Changing an antibody Fv against ribosomal protein uS17

The target was the bacterial small ribosomal subunit protein uS17: MAEAEKLVRTLTGKVVSDKMDKSVVVLIERRVKHPVYGKYVSKSTKIKAHDENNECNQGDTVTIAESRPLSKTKSWTLVKIEERATRI

The starting Fv, with each chain numbered sequentially, was: VH: QVQLVQSGAEVKKPGASVKVSCKASGYTFTDYLINWVRQAPGQGLEWMGWIDPEYGVPNYAQKVQGRVTMTADTSTSTAYMDLRSLRSDDTAVYYCARRSVGDSYDDIDAMDVWGQGTTVTVSS VL: DIVMTQTPLSLSVTPGQPASISCKSSQSLVDSYGGTLLYWYLQKPGQPPQLLIYEVSNRFSGVPDRFSGSGSGTDFTLKISRVEAEDVGIYYCMQDKNFIATFGQGTKVEIK

A model of the two together, with the target as the first chain:
Amino acid sequence: MAEAEKLVRTLTGKVVSDKMDKSVVVLIERRVKHPVYGKYVSKSTKIKAHDENNECNQGDTVTIAESRPLSKTKSWTLVKIEERATRI
Amino acid sequence: QVQLVQSGAEVKKPGASVKVSCKASGYTFTDYLINWVRQAPGQGLEWMGWIDPEYGVPNYAQKVQGRVTMTADTSTSTAYMDLRSLRSDDTAVYYCARRSVGDSYDDIDAMDVWGQGTTVTVSS
Amino acid sequence: DIVMTQTPLSLSVTPGQPASISCKSSQSLVDSYGGTLLYWYLQKPGQPPQLLIYEVSNRFSGVPDRFSGSGSGTDFTLKISRVEAEDVGIYYCMQDKNFIATFGQGTKVEIK
């Protein structure tokens, strides 16, 4: 088991789309260095992640991990559902 | 010029519904959440929720869950907040405000541009 | 929901004197990525709120340097080094951790 797997980057965010088969879009917050001011600031962005079993619903809080892409592009994969959205 | 322009004042009776519009211009509409915030007379600011115009997905404050529908029309760059089963304590000024969720470093993650506000009065 | 508590709720300040507003959250505002999404807004009479400070201490574009924000965890402070007549209004702290926003009750600042 490679130690590199223990260093996989993860992000936690809110699901804003679950309409695609085996794919979700997650709204996340991250820290980035501002290119002009040099300070680290928070930046919201939307990331597409793989959800093999279609487990996510809109509004869920989830953790996604950076994974090796099956295609030419880097991808993210669902790791865990942290909190289910409140149903009405 | 970045701008949010809201629909005009409304007077409603209890039990009715109101739909407030918020038209965006001067920026990429789908790169921002549209938040809705209200303020009852003499009271503080109360967050009601947001809509993600890119996917049409809202997130509502618990207090208004079940009575509100937030939508967005990307063809007109307009967000809507529909509040149903109105009560007298829904009397307030309703604001829309944008919040960046795009990748641009020129945009900050804050409610930086607000609409002018829409007064909704609910009375018998 | 995270409760934001401001003190004082009202300030009467002599022009040119400093003012300080406290904001306390019911739980830590530090996110899993180490950021703290704490904001300060000013609502001048008859106007919508306007952004002053984002992410605890960063001044929004056009905000005078007499405004400063500080704090961490659950305790935050807005300071105005020299209050001017144009600073009159209601100041709100706000957080939106996990994209769920809550405001403090507001602090009314007046010139005496």

Every structure and every statement about binding here came from computational prediction, not from measurement.

The first step was light-chain S32Q, at a CDR-L1 serine with no steady target contact. Predicted affinity decreased, and the change was dropped. The variant had no reliable pose, and the contacts did not explain the loss.

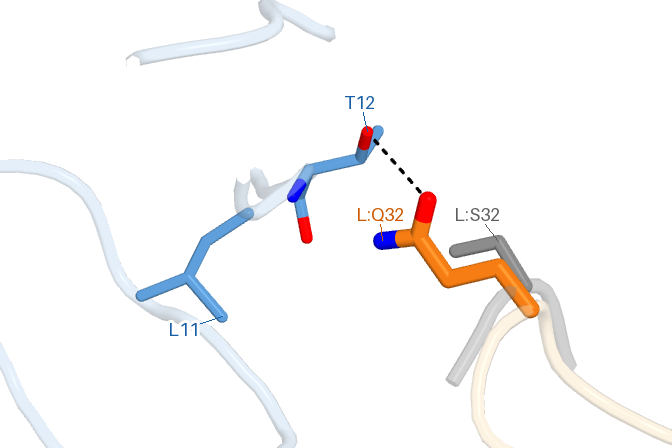
Light-chain S32Q near target Leu11 and Thr12, with the old side chain in gray, the new one in orange and target residues in blue. These views use one predicted model apiece and draw its polar contacts as dashes; the discussion ignores those that don't recur across predictions.

Step two was heavy-chain Y105W. In CDR-H3, Tyr105 lay against target Val32 and Pro35 and made a backbone hydrogen bond with His34. Computed binding was about level, so the starting design remained the incumbent. The larger ring packed against Val32, His34, Pro35, Val41 and Lys43, but the His34 bond disappeared, as did one from heavy-chain Ser100 to target Lys43. Extra packing may simply have offset the lost bonds.

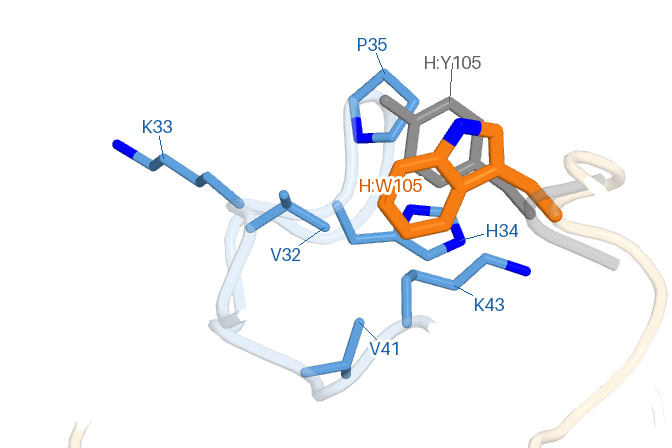
Heavy-chain Y105W with target Val32, His34, Pro35, Val41 and Lys43.

Next came heavy-chain L33S, at a CDR-H1 leucine resting on target Leu27. The variant was inferior by the score and was discarded. It could not be placed with confidence, but a small polar serine would probably have covered the hydrophobic Leu27 poorly.

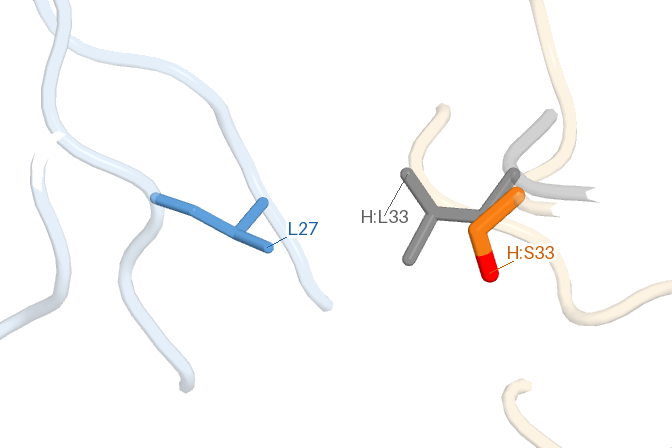
Heavy-chain L33S beside target Leu27.

Step four paired heavy-chain D103S with light-chain G35Q. Asp103, in CDR-H3, hydrogen-bonded to target Thr45, while Gly35, in CDR-L1, only grazed target Arg31 and Ser42. Computed binding went down, and neither change was kept. No dependable pose emerged. Losing the Thr45 bond or crowding the glycine's space could each have been responsible.

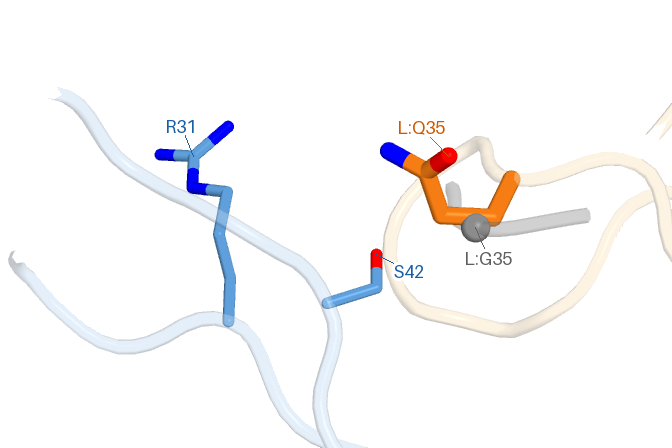
Light-chain G35Q with target Arg31 and Ser42.

Step five combined heavy-chain D52F and Y105W with light-chain D96Q. Asp52, in CDR-H2, formed a salt bridge with target Lys46, Tyr105 contacted target Val32, His34 and Pro35, and Asp96, in CDR-L3, had no lasting contact. Predicted affinity increased, and this design became the incumbent. Phe52 packed against target Val16, Leu27 and Lys46, Trp105 covered Val32 through Pro35 plus Lys43, and Gln96 brushed Glu29. Light-chain Asn98 gained a backbone hydrogen bond to Glu29, while several CDR-H3 contacts with Lys43 lapsed. Since Y105W alone had been neutral, covering hydrophobic surface with Phe52 or removing a negative charge near Glu29 may have helped, though neither was tested separately.

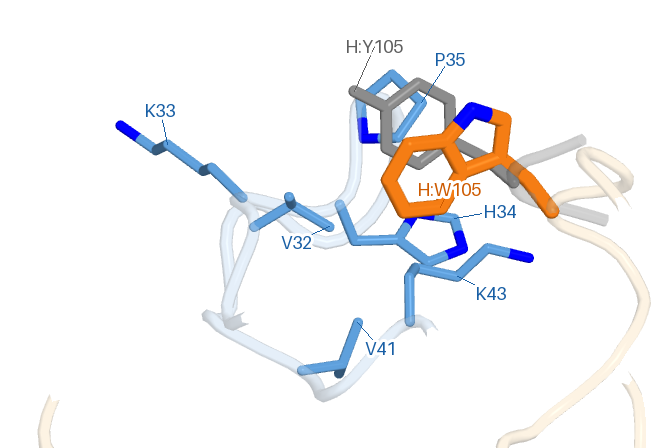
Heavy-chain Y105W with target Val32, Lys33, His34, Pro35 and Lys43.

Step six made heavy-chain V57P and V101A. Val57, in CDR-H2, touched target Val16 and Gln58, and Val101, in CDR-H3, sat against target Leu27 and Ser44. Computed binding went down sharply, leaving the incumbent in place. The pose was too uncertain to read. Alanine would have offered less hydrophobic surface and proline might have distorted CDR-H2, but their effects could not be separated.

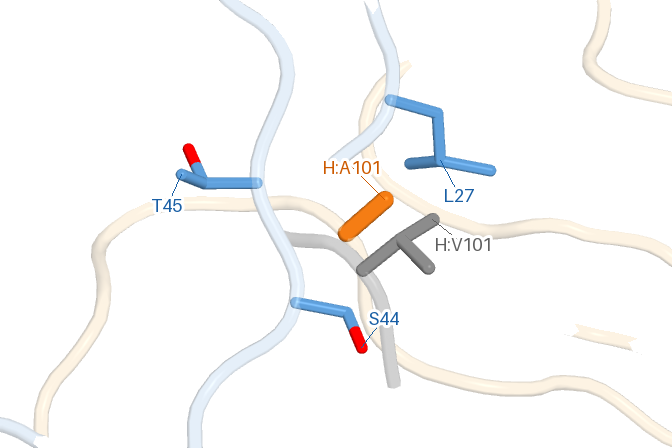
Heavy-chain V101A with target Leu27, Ser44 and Thr45.

In step seven, heavy-chain R99T accompanied D103T, both in CDR-H3. Arg99 formed a salt bridge with target Glu29 and a hydrogen bond with Ser44, whereas Asp103 by then only skimmed Lys43 and Thr45. The pair was far inferior by the score and was rejected. There was no trustworthy pose. A short, neutral threonine could hardly have replaced the arginine's bridge, although both variants lacking Asp103 had fared poorly, so that change may also have mattered.

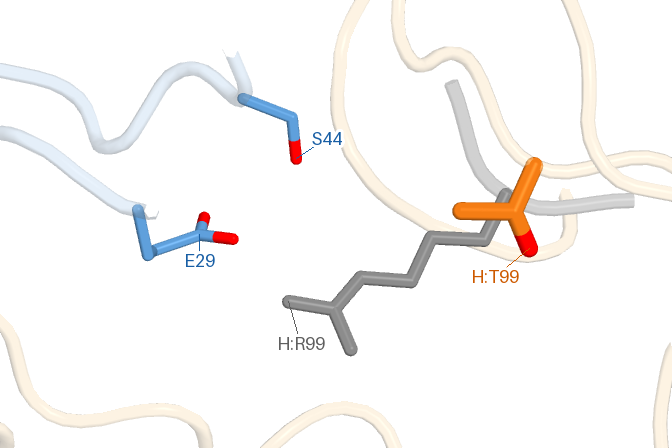
Heavy-chain R99T with target Glu29 and Ser44.

Step eight tried heavy-chain E54L and N59W in CDR-H2. Glu54 was salt-bridged to target Lys46, and Asn59 lay against target Lys14. Predicted affinity was essentially unchanged, and the incumbent stayed. Leu54 packed against Lys46 and Trp59 against target Gly59, while heavy-chain Trp50 lost Lys14 and Trp105 lost Lys43. Lysine's long hydrocarbon stem can accept a nonpolar neighbor, which may have compensated for the missing bridge.

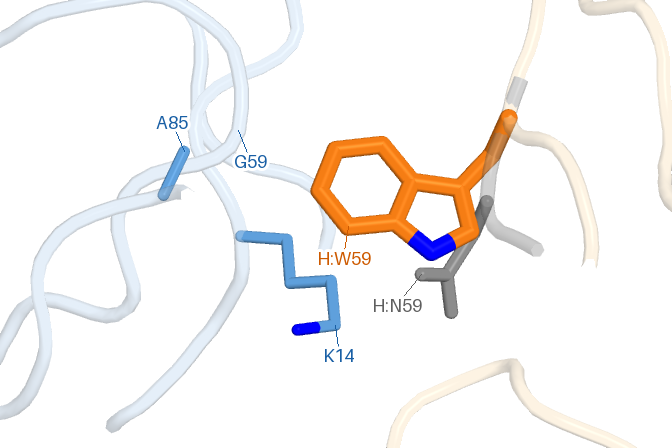
Heavy-chain N59W with target Lys14, Gly59 and Ala85.

Step nine was light-chain T36N, at a CDR-L1 threonine with no consistent target contact. Computed binding went up, making this the incumbent. Asn36 had no steady contact either, but heavy-chain Asp103 gained a backbone hydrogen bond to target Lys43. An indirect effect on loop shape was possible, though the contacts did not establish a cause.

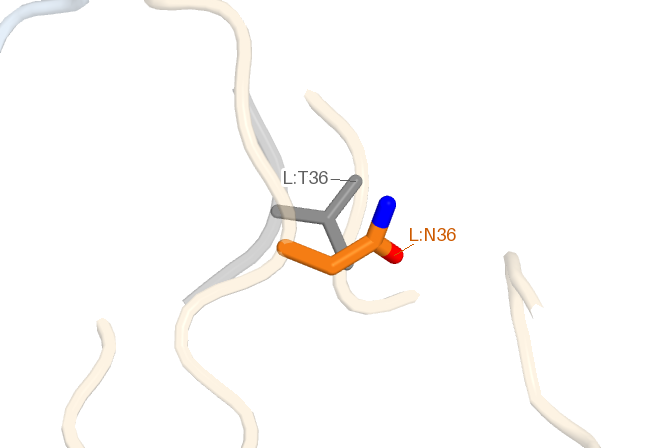
Light-chain T36N, with no target residue close enough to be drawn.

Step ten brought together heavy-chain F52L and S104P and light-chain L37F. Phe52 covered target Val16 and Leu27, Ser104 in CDR-H3 made a backbone hydrogen bond with target Lys43, and Leu37 in CDR-L1 leaned on target Glu29. Predicted affinity decreased, and all three changes were set aside. Leu52 packed only against Lys46, Pro104 made little contact with Lys43, and Phe37 stayed on Glu29. Nearby, heavy-chain Tyr55 lost target Val16 and Ser17. The rearranged CDR-H2 contacts or the missing backbone bond, which proline cannot donate, might have explained the drop.

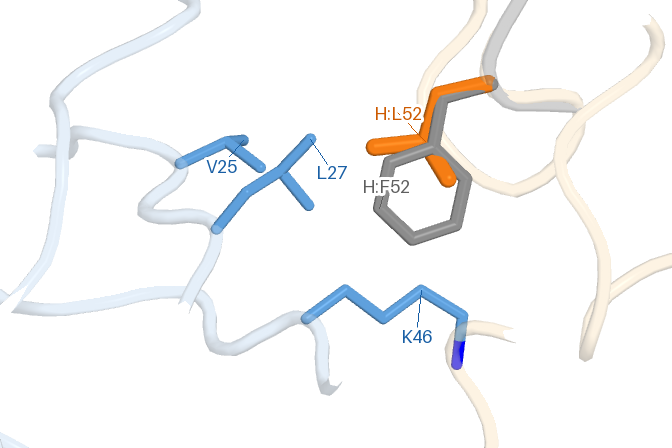
Heavy-chain F52L with target Val25, Leu27 and Lys46, the old binder laid onto the new pose.

Step eleven joined heavy-chain S100A to light-chain N98L. Ser100, in CDR-H3, made only glancing contact with target Ser44, and Asn98, in CDR-L3, had its backbone bond to target Glu29. The result was superior by the score and took over as the incumbent. Ala100 remained peripheral, while Leu98 kept the bond and added packing against target Thr12. Adding nonpolar contact while sparing a backbone bond was a plausible source of the gain, although S100A could have contributed.

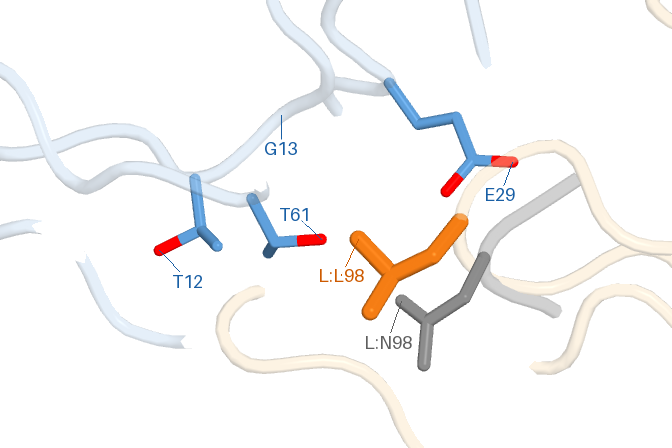
Light-chain N98L with target Thr12, Gly13, Glu29 and Thr61.

Step twelve introduced heavy-chain L33F and S104H. Leu33 still rested on target Leu27, and Ser104 still bonded to Lys43 through the backbone. Predicted affinity decreased steeply, so the incumbent stood. Both new residues preserved those contacts, and some others formed elsewhere, but heavy-chain Tyr55 lost target Val25 and Asp103 lost its bonds to Lys43 and Thr45. The bulkier rings may have displaced their neighbors, though neither could be singled out.

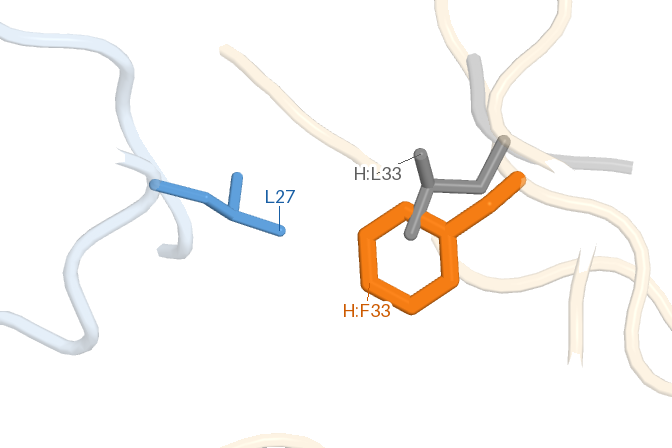
Heavy-chain L33F beside target Leu27.

Step thirteen comprised heavy-chain V101T and light-chain G34V and L37A. Val101 contacted target Leu27 and Ser44; in CDR-L1, Gly34 grazed target Arg31 and Leu37 lay on Glu29. Computed binding hardly moved, and the changes were not retained. Thr101 held Leu27 only, and Val34 took up the Glu29 packing that Ala37 largely surrendered. Light-chain Glu55 lost its salt bridge to target Arg31, and heavy-chain Asp109 sat near the like-charged Glu29. Threonine's valine-like shape and the exchange of bulk within CDR-L1 may have limited the cost.

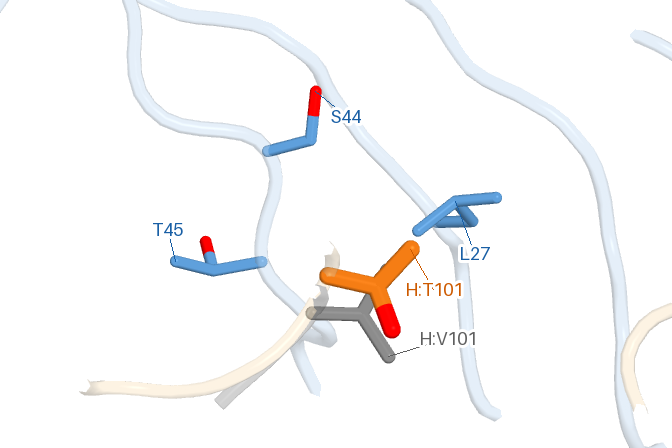
Heavy-chain V101T with target Leu27, Ser44 and Thr45.

Step fourteen was heavy-chain Y55D. This CDR-H2 tyrosine spread across target Val16, Ser17, Val25 and Lys46. By the score the variant was greatly inferior, and it was abandoned. No convincing pose was found. Although aspartate might in principle have paired with Lys46, it probably could not replace a broad ring lying over two valines.

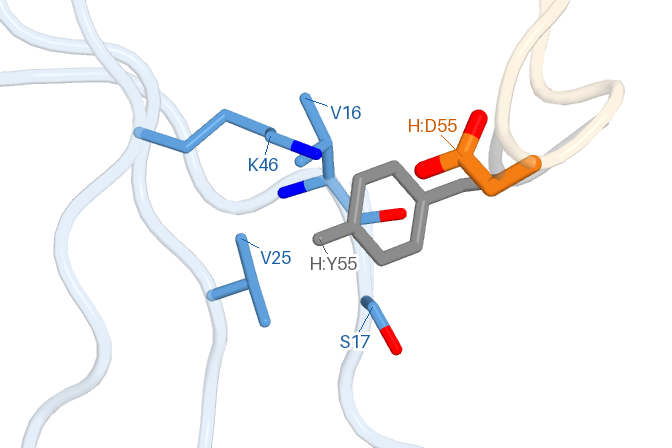
Heavy-chain Y55D with target Val16, Ser17, Val25 and Lys46.

Step fifteen made heavy-chain V101I and G102S in CDR-H3. Val101 lay against target Leu27 and Ser44, and Gly102 lightly touched Lys43, Ser44 and Thr45. Computed binding went up, and the pair was kept. Ile101 extended the packing to Thr45, and Ser102 formed a backbone-to-backbone hydrogen bond with Ser44. Heavy-chain Phe52, Trp105 and Asp107 picked up contacts with target Leu27, Val41 and Lys43, respectively, while Asp103 lost its bonds. Together, the changes seemed to seat the loop more closely along the target strand.

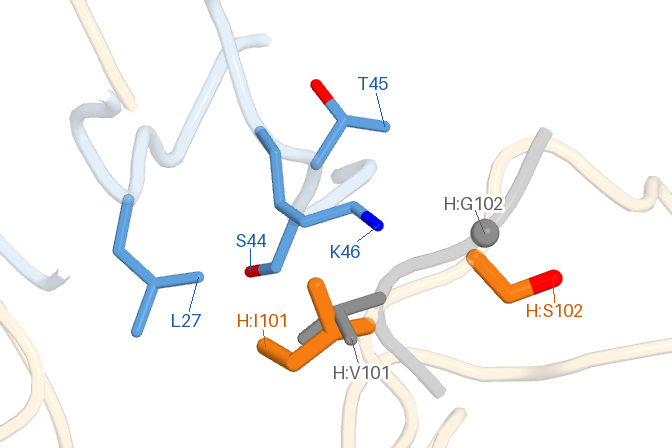
Heavy-chain V101I and G102S with target Leu27, Ser44, Thr45 and Lys46.

That design was the best overall, far superior to the start by the score, with a moderately confident predicted interface. It carried heavy-chain D52F, S100A, V101I, G102S and Y105W, and light-chain T36N, D96Q and N98L.

Its sequence was: VH: QVQLVQSGAEVKKPGASVKVSCKASGYTFTDYLINWVRQAPGQGLEWMGWIFPEYGVPNYAQKVQGRVTMTADTSTSTAYMDLRSLRSDDTAVYYCARRAISDSWDDIDAMDVWGQGTTVTVSS VL: DIVMTQTPLSLSVTPGQPASISCKSSQSLVDSYGGNLLYWYLQKPGQPPQLLIYEVSNRFSGVPDRFSGSGSGTDFTLKISRVEAEDVGIYYCMQQKLFIATFGQGTKVEIK

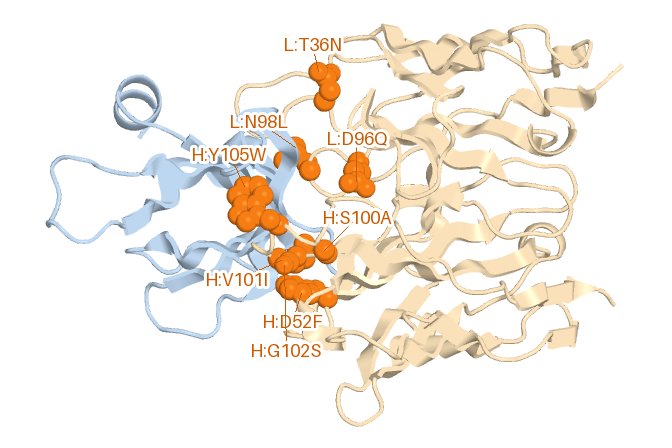
The whole final complex, with the target in pale blue, the binder in pale orange and side chains that differ from the start as orange spheres.

The predictions favored hydrophobic cover for target Val16, Val25 and Leu27. The heavy chain supplied it through Leu33, aromatic rings at 50, 52 and 55, Val57, and a branched side chain at 101, joined by light-chain Phe99. At the edges, light-chain Leu98 suited target Thr12, and either tyrosine or tryptophan at heavy-chain 105 suited Val32 and Pro35.

They also favored polar partners along the target strand from Ser42 to Lys46: backbone hydrogen bonds from heavy-chain 102, 104 and 107, hydrogen bonds from Asp109, and one remaining salt bridge from Glu54, which appeared replaceable. Target Glu29 was best matched by the positive heavy-chain Arg99 and backbone bonds from CDR-L3.

The clearest things to avoid, by these predictions, were small polar or charged replacements for heavy-chain Leu33 and Tyr55, and glutamine at light-chain 32. Combinations that removed heavy-chain Arg99 or Asp103, shrank Val101, put proline at 57 or 104, or placed rings at both 33 and 104 were also disfavored, though those cautions rested on changes made together.